Designing a minibinder against a DUF1877 family protein

An arginine on one of the target's strands meets the binder's backbone at this site, among aromatic side chains and acidic patches. The target is a DUF1877 family protein from Cyanophyceae, possibly a single domain of it, and the binder is a helical miniprotein of 75 residues.

Target sequence: MGITFKYRRISLEYFEYSQCHPFGLDIEDFDELISFYDNLRCSDDFLDIGKDWQALHLLLTGEVATDKSQALSPLGNVVFGGIETEYESTYSKVRCLNSNEIIEIVKAMKDISTNDLISRFDPNTFNTTKIYPNPQPGGWDIEQLETVLLSYEKLKSFFKEAAEKDQLIFISPC

Starting binder: MSLADEVKRRTRAAKPKNKKEAAAAFRKALFTVFLQNPVSDEEEERIERLRRRFRRVYRRVPDDDDDFDLEEALQ

Predicted structure:
Amino acid sequence: MGITFKYRRISLEYFEYSQCHPFGLDIEDFDELISFYDNLRCSDDFLDIGKDWQALHLLLTGEVATDKSQALSPLGNVVFGGIETEYESTYSKVRCLNSNEIIEIVKAMKDISTNDLISRFDPNTFNTTKIYPNPQPGGWDIEQLETVLLSYEKLKSFFKEAAEKDQLIFISPC
Amino acid sequence: MSLADEVKRRTRAAKPKNKKEAAAAFRKALFTVFLQNPVSDEEEERIERLRRRFRRVYRRVPDDDDDFDLEEALQ
């Protein structure tokens, strides 16, 4: 049990189609919508970074945060960005980043390598702050950081693809 | 357990009062499950069967009628 962050990227075209159809008036649109989903089954448009969200946020921004009110644009928006939607996840509403926000994030991440993140890693800060999931008994160290760095590389690629394809990103804290 | 079961759970949790609210809740539940899960061929088949059952029950009730049976729709 824990808090995980899940990301789904969807074409603007698809999202606009889903919003323009009268959801409560004609169930036939669900049939067409489900068929449209056939093109979205591949795992490349879905990413689960698990419990790495707070560590990554701190590495990218230099700040500890648990929600959007503490986030700093644009790098803070990688984890806590977007506008609340009507869709619910376990710990909060799903948030949606638009294409312009995604492009800004990609530009900000472009020159930040995993080596840069390693150089920003301060185990004392991580352990004193008890950065989630606060691994025990050893606490945060460079071995524990490896999954965070992998999640960063995946997010960097994921956001880049979304920007190139003019997509939206939905962020779900589950 | 299954994503289809999660769609049912979310639809019920909205406590829709009529046919229109039920369809809105169902579509919202479908989209939410899609946002948060990769969907395998097996899960898609289960979801499609659920959707077809919902559609059948939905079509039987006039648009201005409050007698929509949600539990029948979600069988």
């Amino acid at each position: 049990m824990g808090i995980t962050f899940k990301y789904r990227r969807i074409s603007l075209e698809y999202f606009e189609y889903s919003q323009c159809h009268p959801f409560g008036l004609d169930i036939e649109d669900f049939d067409e919508l489900i068929s449209f989903y056939d093109n979205l089954r591949c795992s490349d448009d879905f990413l689960d970074i698990g419990k790495d969200w707070q560590a990554l946020h701190l590495l990218l921004t230099g700040e500890v945060a648990t929600d959007k009110s503490q986030a700093l644009s644009p790098l803070g928006n990688v984890v806590f960005g977007g506008i609340e939607t009507e869709y619910e996840s376990t710990y909060s509403k799903v948030r949606c980043l638009n294409s312009n926000e995604i492009i800004e994030i990609v530009k900000a991440m472009k020159d930040i390598s995993t080596n840069d993140l390693i150089s920003r890693f301060d185990p004392n800060t991580f352990n004193t702050t008890k950065i989630y999931p606060n691994p025990q008994p050893g606490g945060w160290d460079i071995e524990q950081l490896e999954t965070v760095l992998l999640s960063y590389e995946k997010l960097k690629s994921f956001f880049k693809e979304a920007a190139e394809k003019d997509q939206l990103i939905f962020i779900s804290p589950c | 357990m299954s994503l289809a079961d999660e769609v049912k759970r979310r639809t019920r949790a909205a406590k829709p009062k009529n046919k229109k609210e039920a369809a809105a809740a169902f579509r919202k539940a479908l989209f939410t499950v899609f946002l948060q899960n990769p969907v395998s061929d097996e899960e898609e088949e289960r979801i499609e069967r659920l959707r077809r059952r919902f559609r059948r029950v939905y079509r039987r009730v006039p648009d201005d009628d409050d007698d929509f049976d949600l539990e029948e729709a979600l069988q």

Every structure and outcome here is computed, and nothing about binding has been measured. Each step makes one or two replacements in the template, meaning the best design so far, and is compared with it. Replacements are always in the binder, and target residues are marked as such.

Q: R27, on the binder's second helix, hydrogen-bonds to the backbone of target S18 and rests on target F23. What does R27Q do?

A: Predicted affinity is about the same, and the template stays. Glutamine lies against target P22 and F23 without the hydrogen bond, and the binder shifts its pose. The bond appears dispensable.

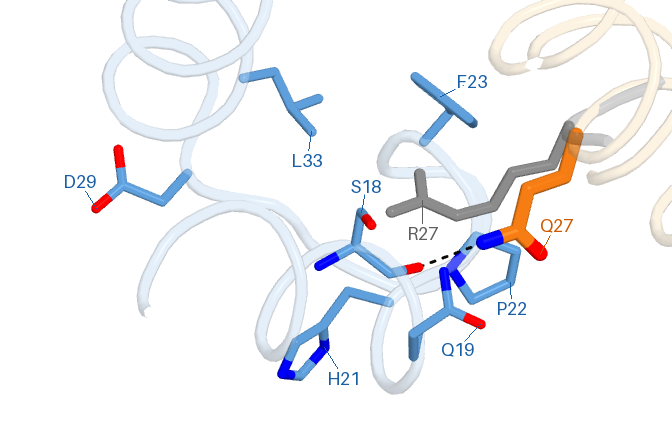
R27Q near target S18, P22 and F23, with the old side chain in gray, the new one in orange and target residues in blue. Here and below, any dashes link polar atoms that lie close in one sampled model; some don't hold up in repeat predictions, and the text doesn't count them.

Q: N37, in the loop after that helix, bonds through its backbone to target R8. How does N37L fare?

A: It is predicted to impair binding and is dropped. The backbone bond survives, while binder R51 loses touch with target F30. The local contacts do not explain the loss, though asparagine may suit the loop's shape better.

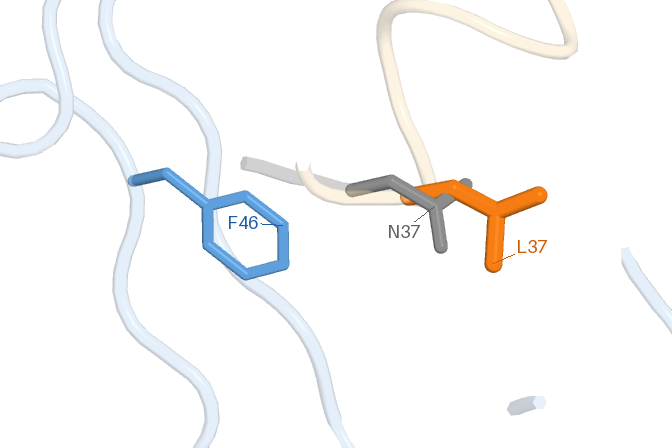
N37L with target F46.

Q: K28, on the second helix, lies against target E86 and Y87 and bonds to the E86 backbone, while loop residue P38 touches target F46. What follows from K28F with P38I?

A: The pair is predicted to bind more weakly and is not kept. F28 retains the packing but not the bond, I38 touches target S43 and F46, and binder R55 loses its salt bridge to target E28. Removing a positive charge beside acidic residues or loosening the loop could each be responsible.

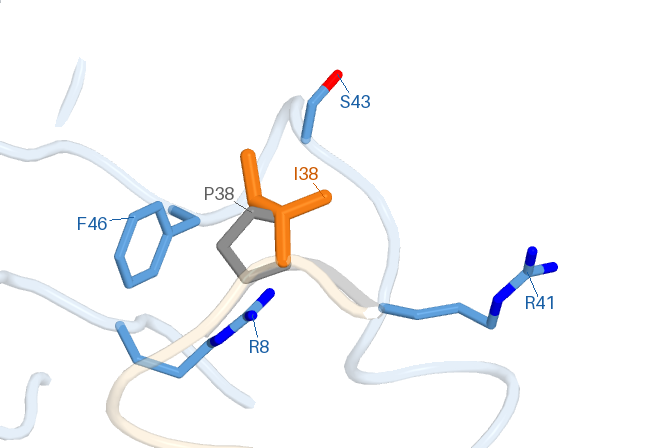
P38I among target R8, R41, S43 and F46.

Q: E44, on the third helix, forms a salt bridge with target R41 but sits near the like charge of target D38. What happens with E44F?

A: This replacement is predicted to be advantageous and enters the template. The ring spreads over target I34, Y37, D38 and R41. Binder L30 now reaches target Y37, and binder F34 and the V39 backbone engage target R41. Broader packing and relief from repulsion probably outweigh the lost salt bridge.

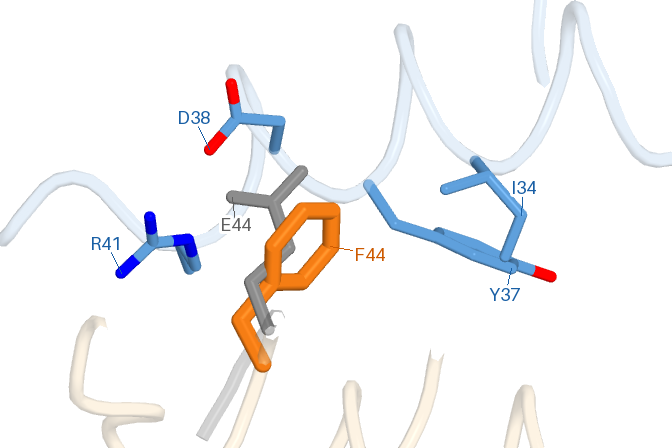
E44F beside target I34, Y37, D38 and R41.

Q: F31, on the second helix, nestles among target I10, F15, Y87 and F170, and Y58, on the third, rests on target I27. What about F31E with Y58H?

A: Predicted affinity is far lower, so the template is unchanged. E31 touches target Y37 and hydrogen-bonds to target Y87, but leaves the other hydrophobic partners and approaches acidic target E86. H58 only grazes target I27. A charge in an oily pocket is a likely cause, though the replacements are not separated.

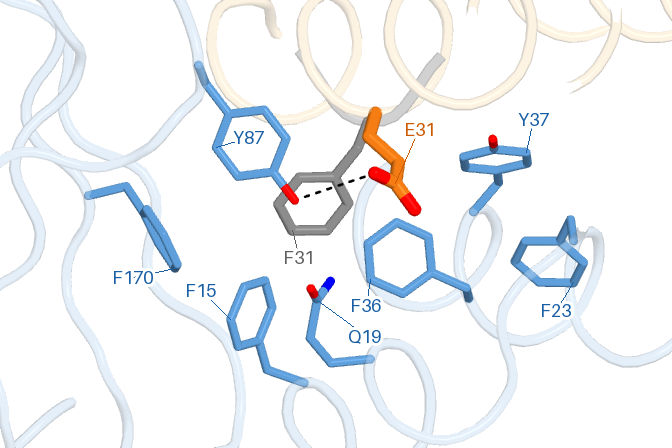
F31E among target F15, Y37, Y87 and F170.

Q: On the second helix, L30 touches target Y37, while F34 lies against target Y37, L40 and R41 and bonds through its backbone to target R8. What do L30A and F34L do together?

A: They are predicted to be damaging and are set aside. A30 makes no lasting contact, and L34 keeps target Y37 and L40 but loses R41 and the R8 bond. The smaller side chains probably cover this surface less well.

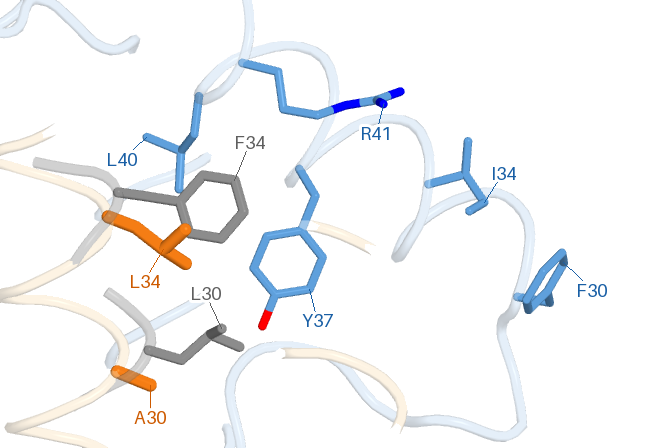
F34L and L30A near target Y37, L40 and R41.

Q: E48, on the third helix, only brushes target I34. What comes of E48V?

A: The variant is predicted to bind more tightly and becomes the template. Valine settles against target F30 and I34, a nonpolar patch that plausibly suits it better than a carboxylate. Binder R51 and R55 gain bonds to the backbone of target G24 and L25, respectively, while binder L30 eases away from target Y37.

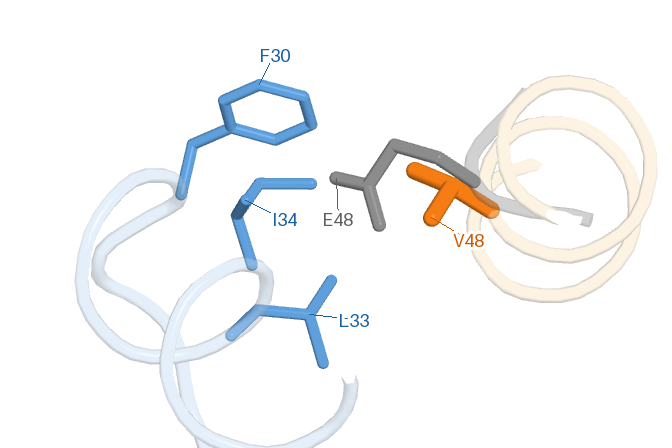
E48V with target F30, L33 and I34.

Q: L30 now makes only glancing contact with target F23 and Y37. How does L30Y compare?

A: Predicted affinity is lower, and leucine stays. Tyrosine does reach target Y37, but binder F34 loses target Y37 and R41, and binder R10 loses its bond to the target E88 backbone. The ring may gain its contact at a neighbor's expense.

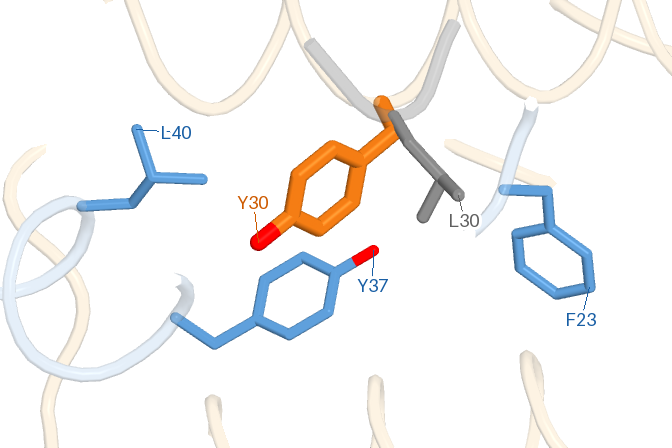
L30Y near target F23, Y37 and L40.

Q: F31 at this point contacts target I10, F15, F23, L40 and Y87. What is the effect of F31Y?

A: It is predicted to impair binding severely and is discarded. The variant cannot be placed reliably on the target, so its contacts are unknown. Since tyrosine adds only a hydroxyl, the pocket may lack either room or a polar partner for it.

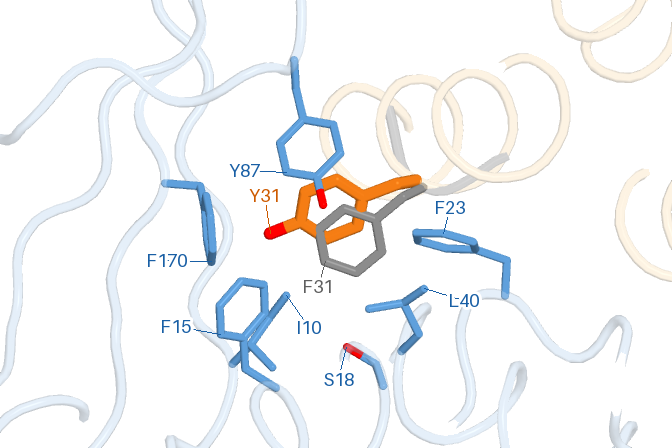
F31Y laid onto the earlier design's pose, among target I10, F15, F23, L40, Y87 and F170.

Q: L30 still skims target F23 and Y37, and E45, on the third helix, has no regular partner. What about L30F with E45R?

A: The pair is predicted to be tolerated, with no clear gain, and is not adopted. F30 of the binder meets target Y37, and R45 grazes target I34. Binder F34 gains target I10 as binder F31 loses it, and binder Q36 gains a hydrogen bond as binder R10 loses one. These exchanges may roughly cancel.

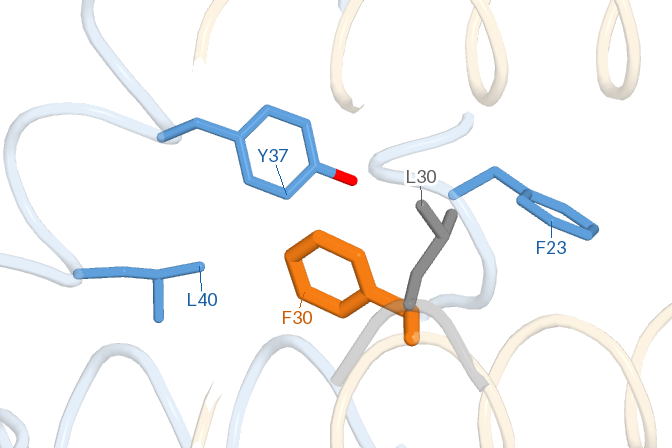
L30F near target F23, Y37 and L40.

Q: Toward the end of the second helix, T32 hardly reaches target Y87 and E88. Q36 bonds to the target E88 backbone and lies against target S89, S172 and C174. What do T32S and Q36N bring?

A: Together they are predicted to improve binding, and both join the template. S32 bonds to the target E88 backbone, while N36 keeps its own bond there and adds one to target S172. Binder K28 trades its packing on target E86 and Y87 for a salt bridge with target E88, and binder L30 regains target Y37. Compact polar groups seem to fit here, though neither replacement can be credited alone.

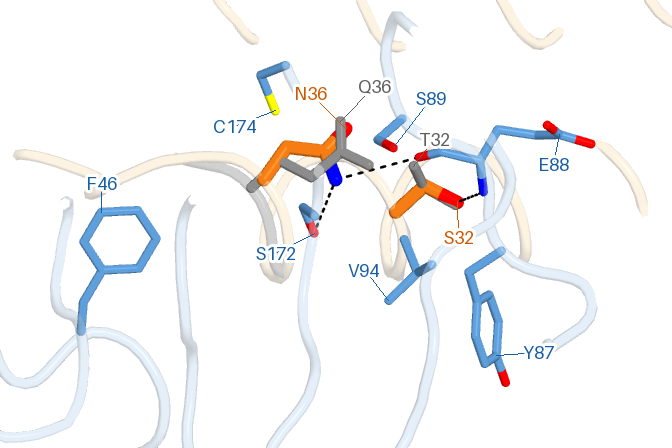
Q36N and T32S near target E88, S89, S172 and C174.

Q: With L30 resting on target Y37 again, what does L30F do by itself?

A: It is predicted to be strongly damaging and is left out. The ring keeps the contact, but binder F34 moves from target Y37 toward target R8 and I10, and binder R10 and R27 lose contacts. Crowding is plausible, but it must depend on context, since L30F was tolerated alongside E45R in the earlier template.

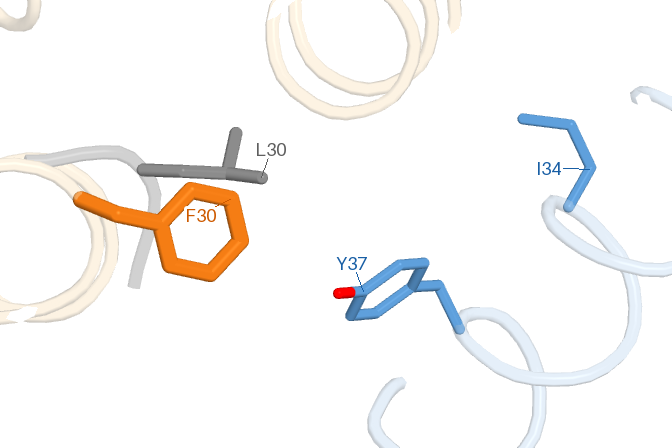
L30F beside target I34 and Y37.

Q: E45 has no lasting contact with the target. What does E45R do alone?

A: Predicted binding is essentially unchanged, and the template keeps glutamate. Arginine finds no steady partner either, which probably explains why reversing the charge matters so little.

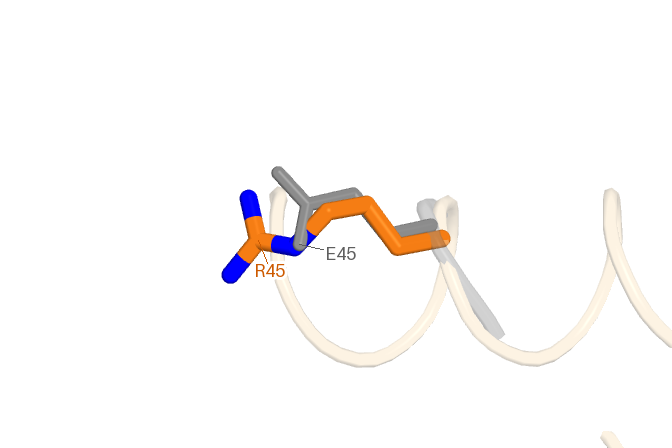
E45R, with no target residue close enough to be drawn.

Q: S32 and N36 both bond to the target E88 backbone, and N36 also bonds to target S172 and touches target S89 and C174. What follows from S32A with N36F?

A: The variant is predicted to bind much more weakly and is rejected. A32 merely brushes target Y87, and F36 lies against target E88, V94, S172 and C174. Their hydrogen bonds are gone, and binder K28 switches its salt bridge to target E86. Nonpolar packing seems a poor substitute for this polar network.

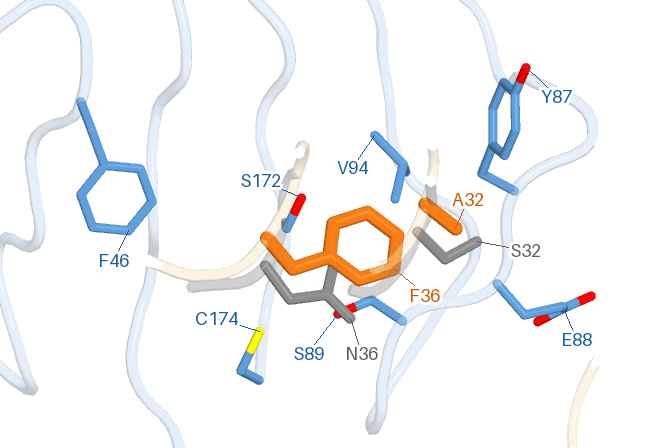
N36F and S32A near target Y87, E88, V94, S172 and C174.

Q: L30 remains against target Y37. How does L30Y fare in this template?

A: Tyrosine is again predicted to impair binding and is not retained. This time it scarcely touches target Y37, suggesting that the larger ring does not settle where leucine does.

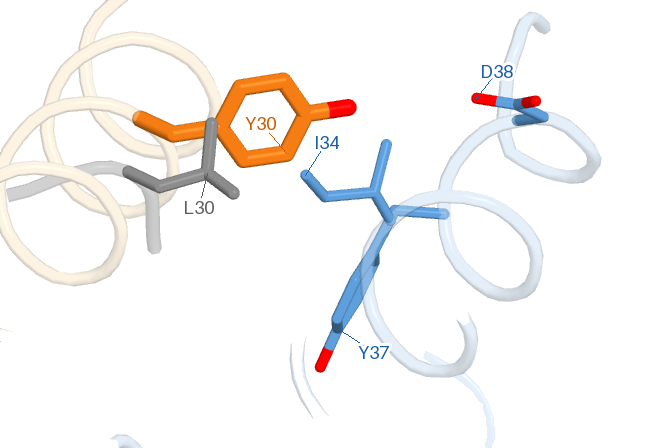
L30Y near target I34, Y37 and D38.

Q: R27 now simply leans on target F23. What happens with R27H?

A: Predicted affinity hardly moves, so arginine stays. Histidine lies against target P22 and F23, as glutamine did. This position appears to accept varied polar side chains.

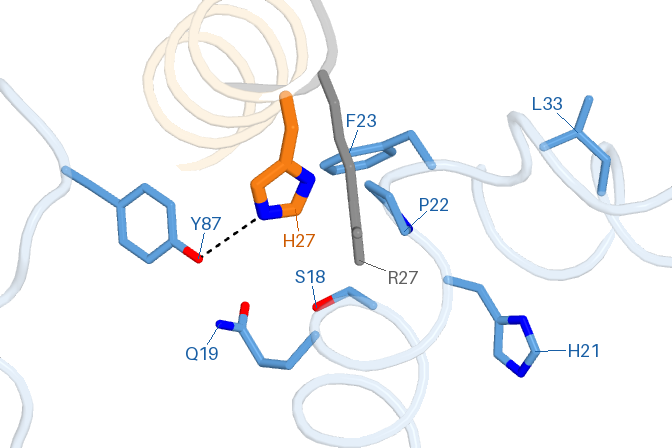
R27H near target S18, P22 and F23.

Q: R27 touches target F23, and F31 sits against target F15, Y37 and Y87. What about R27L with F31L?

A: Predicted affinity falls sharply, and neither is carried forward. L27 turns to target L25 and F30, while L31 keeps only target Y87. An underfilled pocket would fit the sensitivity of position 31, but R27L may contribute too.

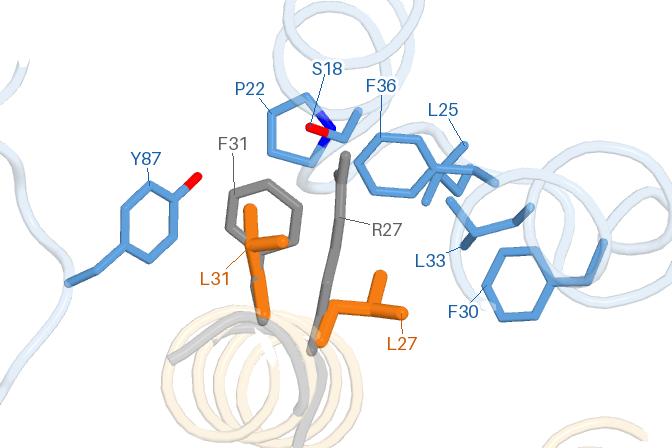
F31L and R27L near target L25, F30 and Y87.

Q: F54, on the third helix, began against target I27 but now has no consistent contact. What does F54M change?

A: It is predicted to be tolerated without benefit, and the template stands. Methionine just grazes target L25, so the position probably contributes little to the interface.

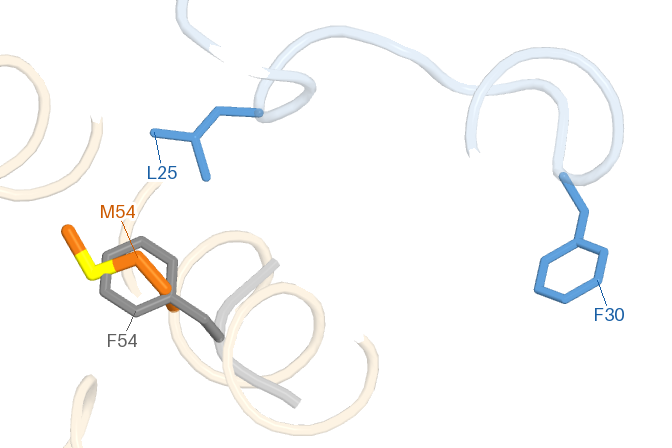
F54M near target L25 and F30.

The best design carries T32S, Q36N, E44F and E48V. It is predicted to bind much more tightly than the starting binder, with a confidently modelled interface.

Final binder: MSLADEVKRRTRAAKPKNKKEAAAAFRKALFSVFLNNPVSDEEFERIVRLRRRFRRVYRRVPDDDDDFDLEEALQ

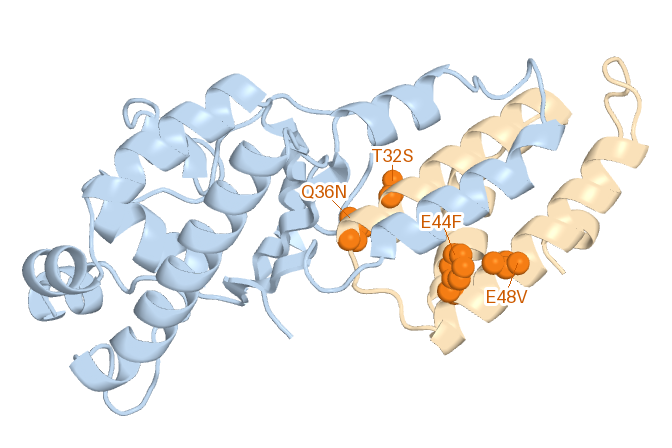
The final complex, with the target in pale blue, the binder in pale orange and side chains that differ from the start as orange spheres.

The predictions favor a hydrophobic core on the binder's second helix. F31 sits against target F15, Y37 and Y87, and every variant that changes it fares far worse, even with tyrosine alone. L30 and F34 cover target Y37, and L35 meets target Y87, V94 and F170. Leucine is the safest choice at 30, where aromatic rings are neutral at best.

Beside this core, the predictions favor short hydrogen-bonding side chains at 32 and 36, facing the target E88 backbone and S172, with K28 near the E88 charge. Making both 32 and 36 nonpolar is best avoided, as is leucine at 37, in the loop that bonds to target R8.

On the third helix, they favor phenylalanine at 44 over an acid beside target D38, and valine over glutamate at 48, although its packing is no longer evident in the final model. Binder D41, R51 and R59 form salt bridges with target R41, D31 and E28, respectively, but are not themselves varied. Positions 27, 45 and 54 accept the single replacements tried with little predicted effect.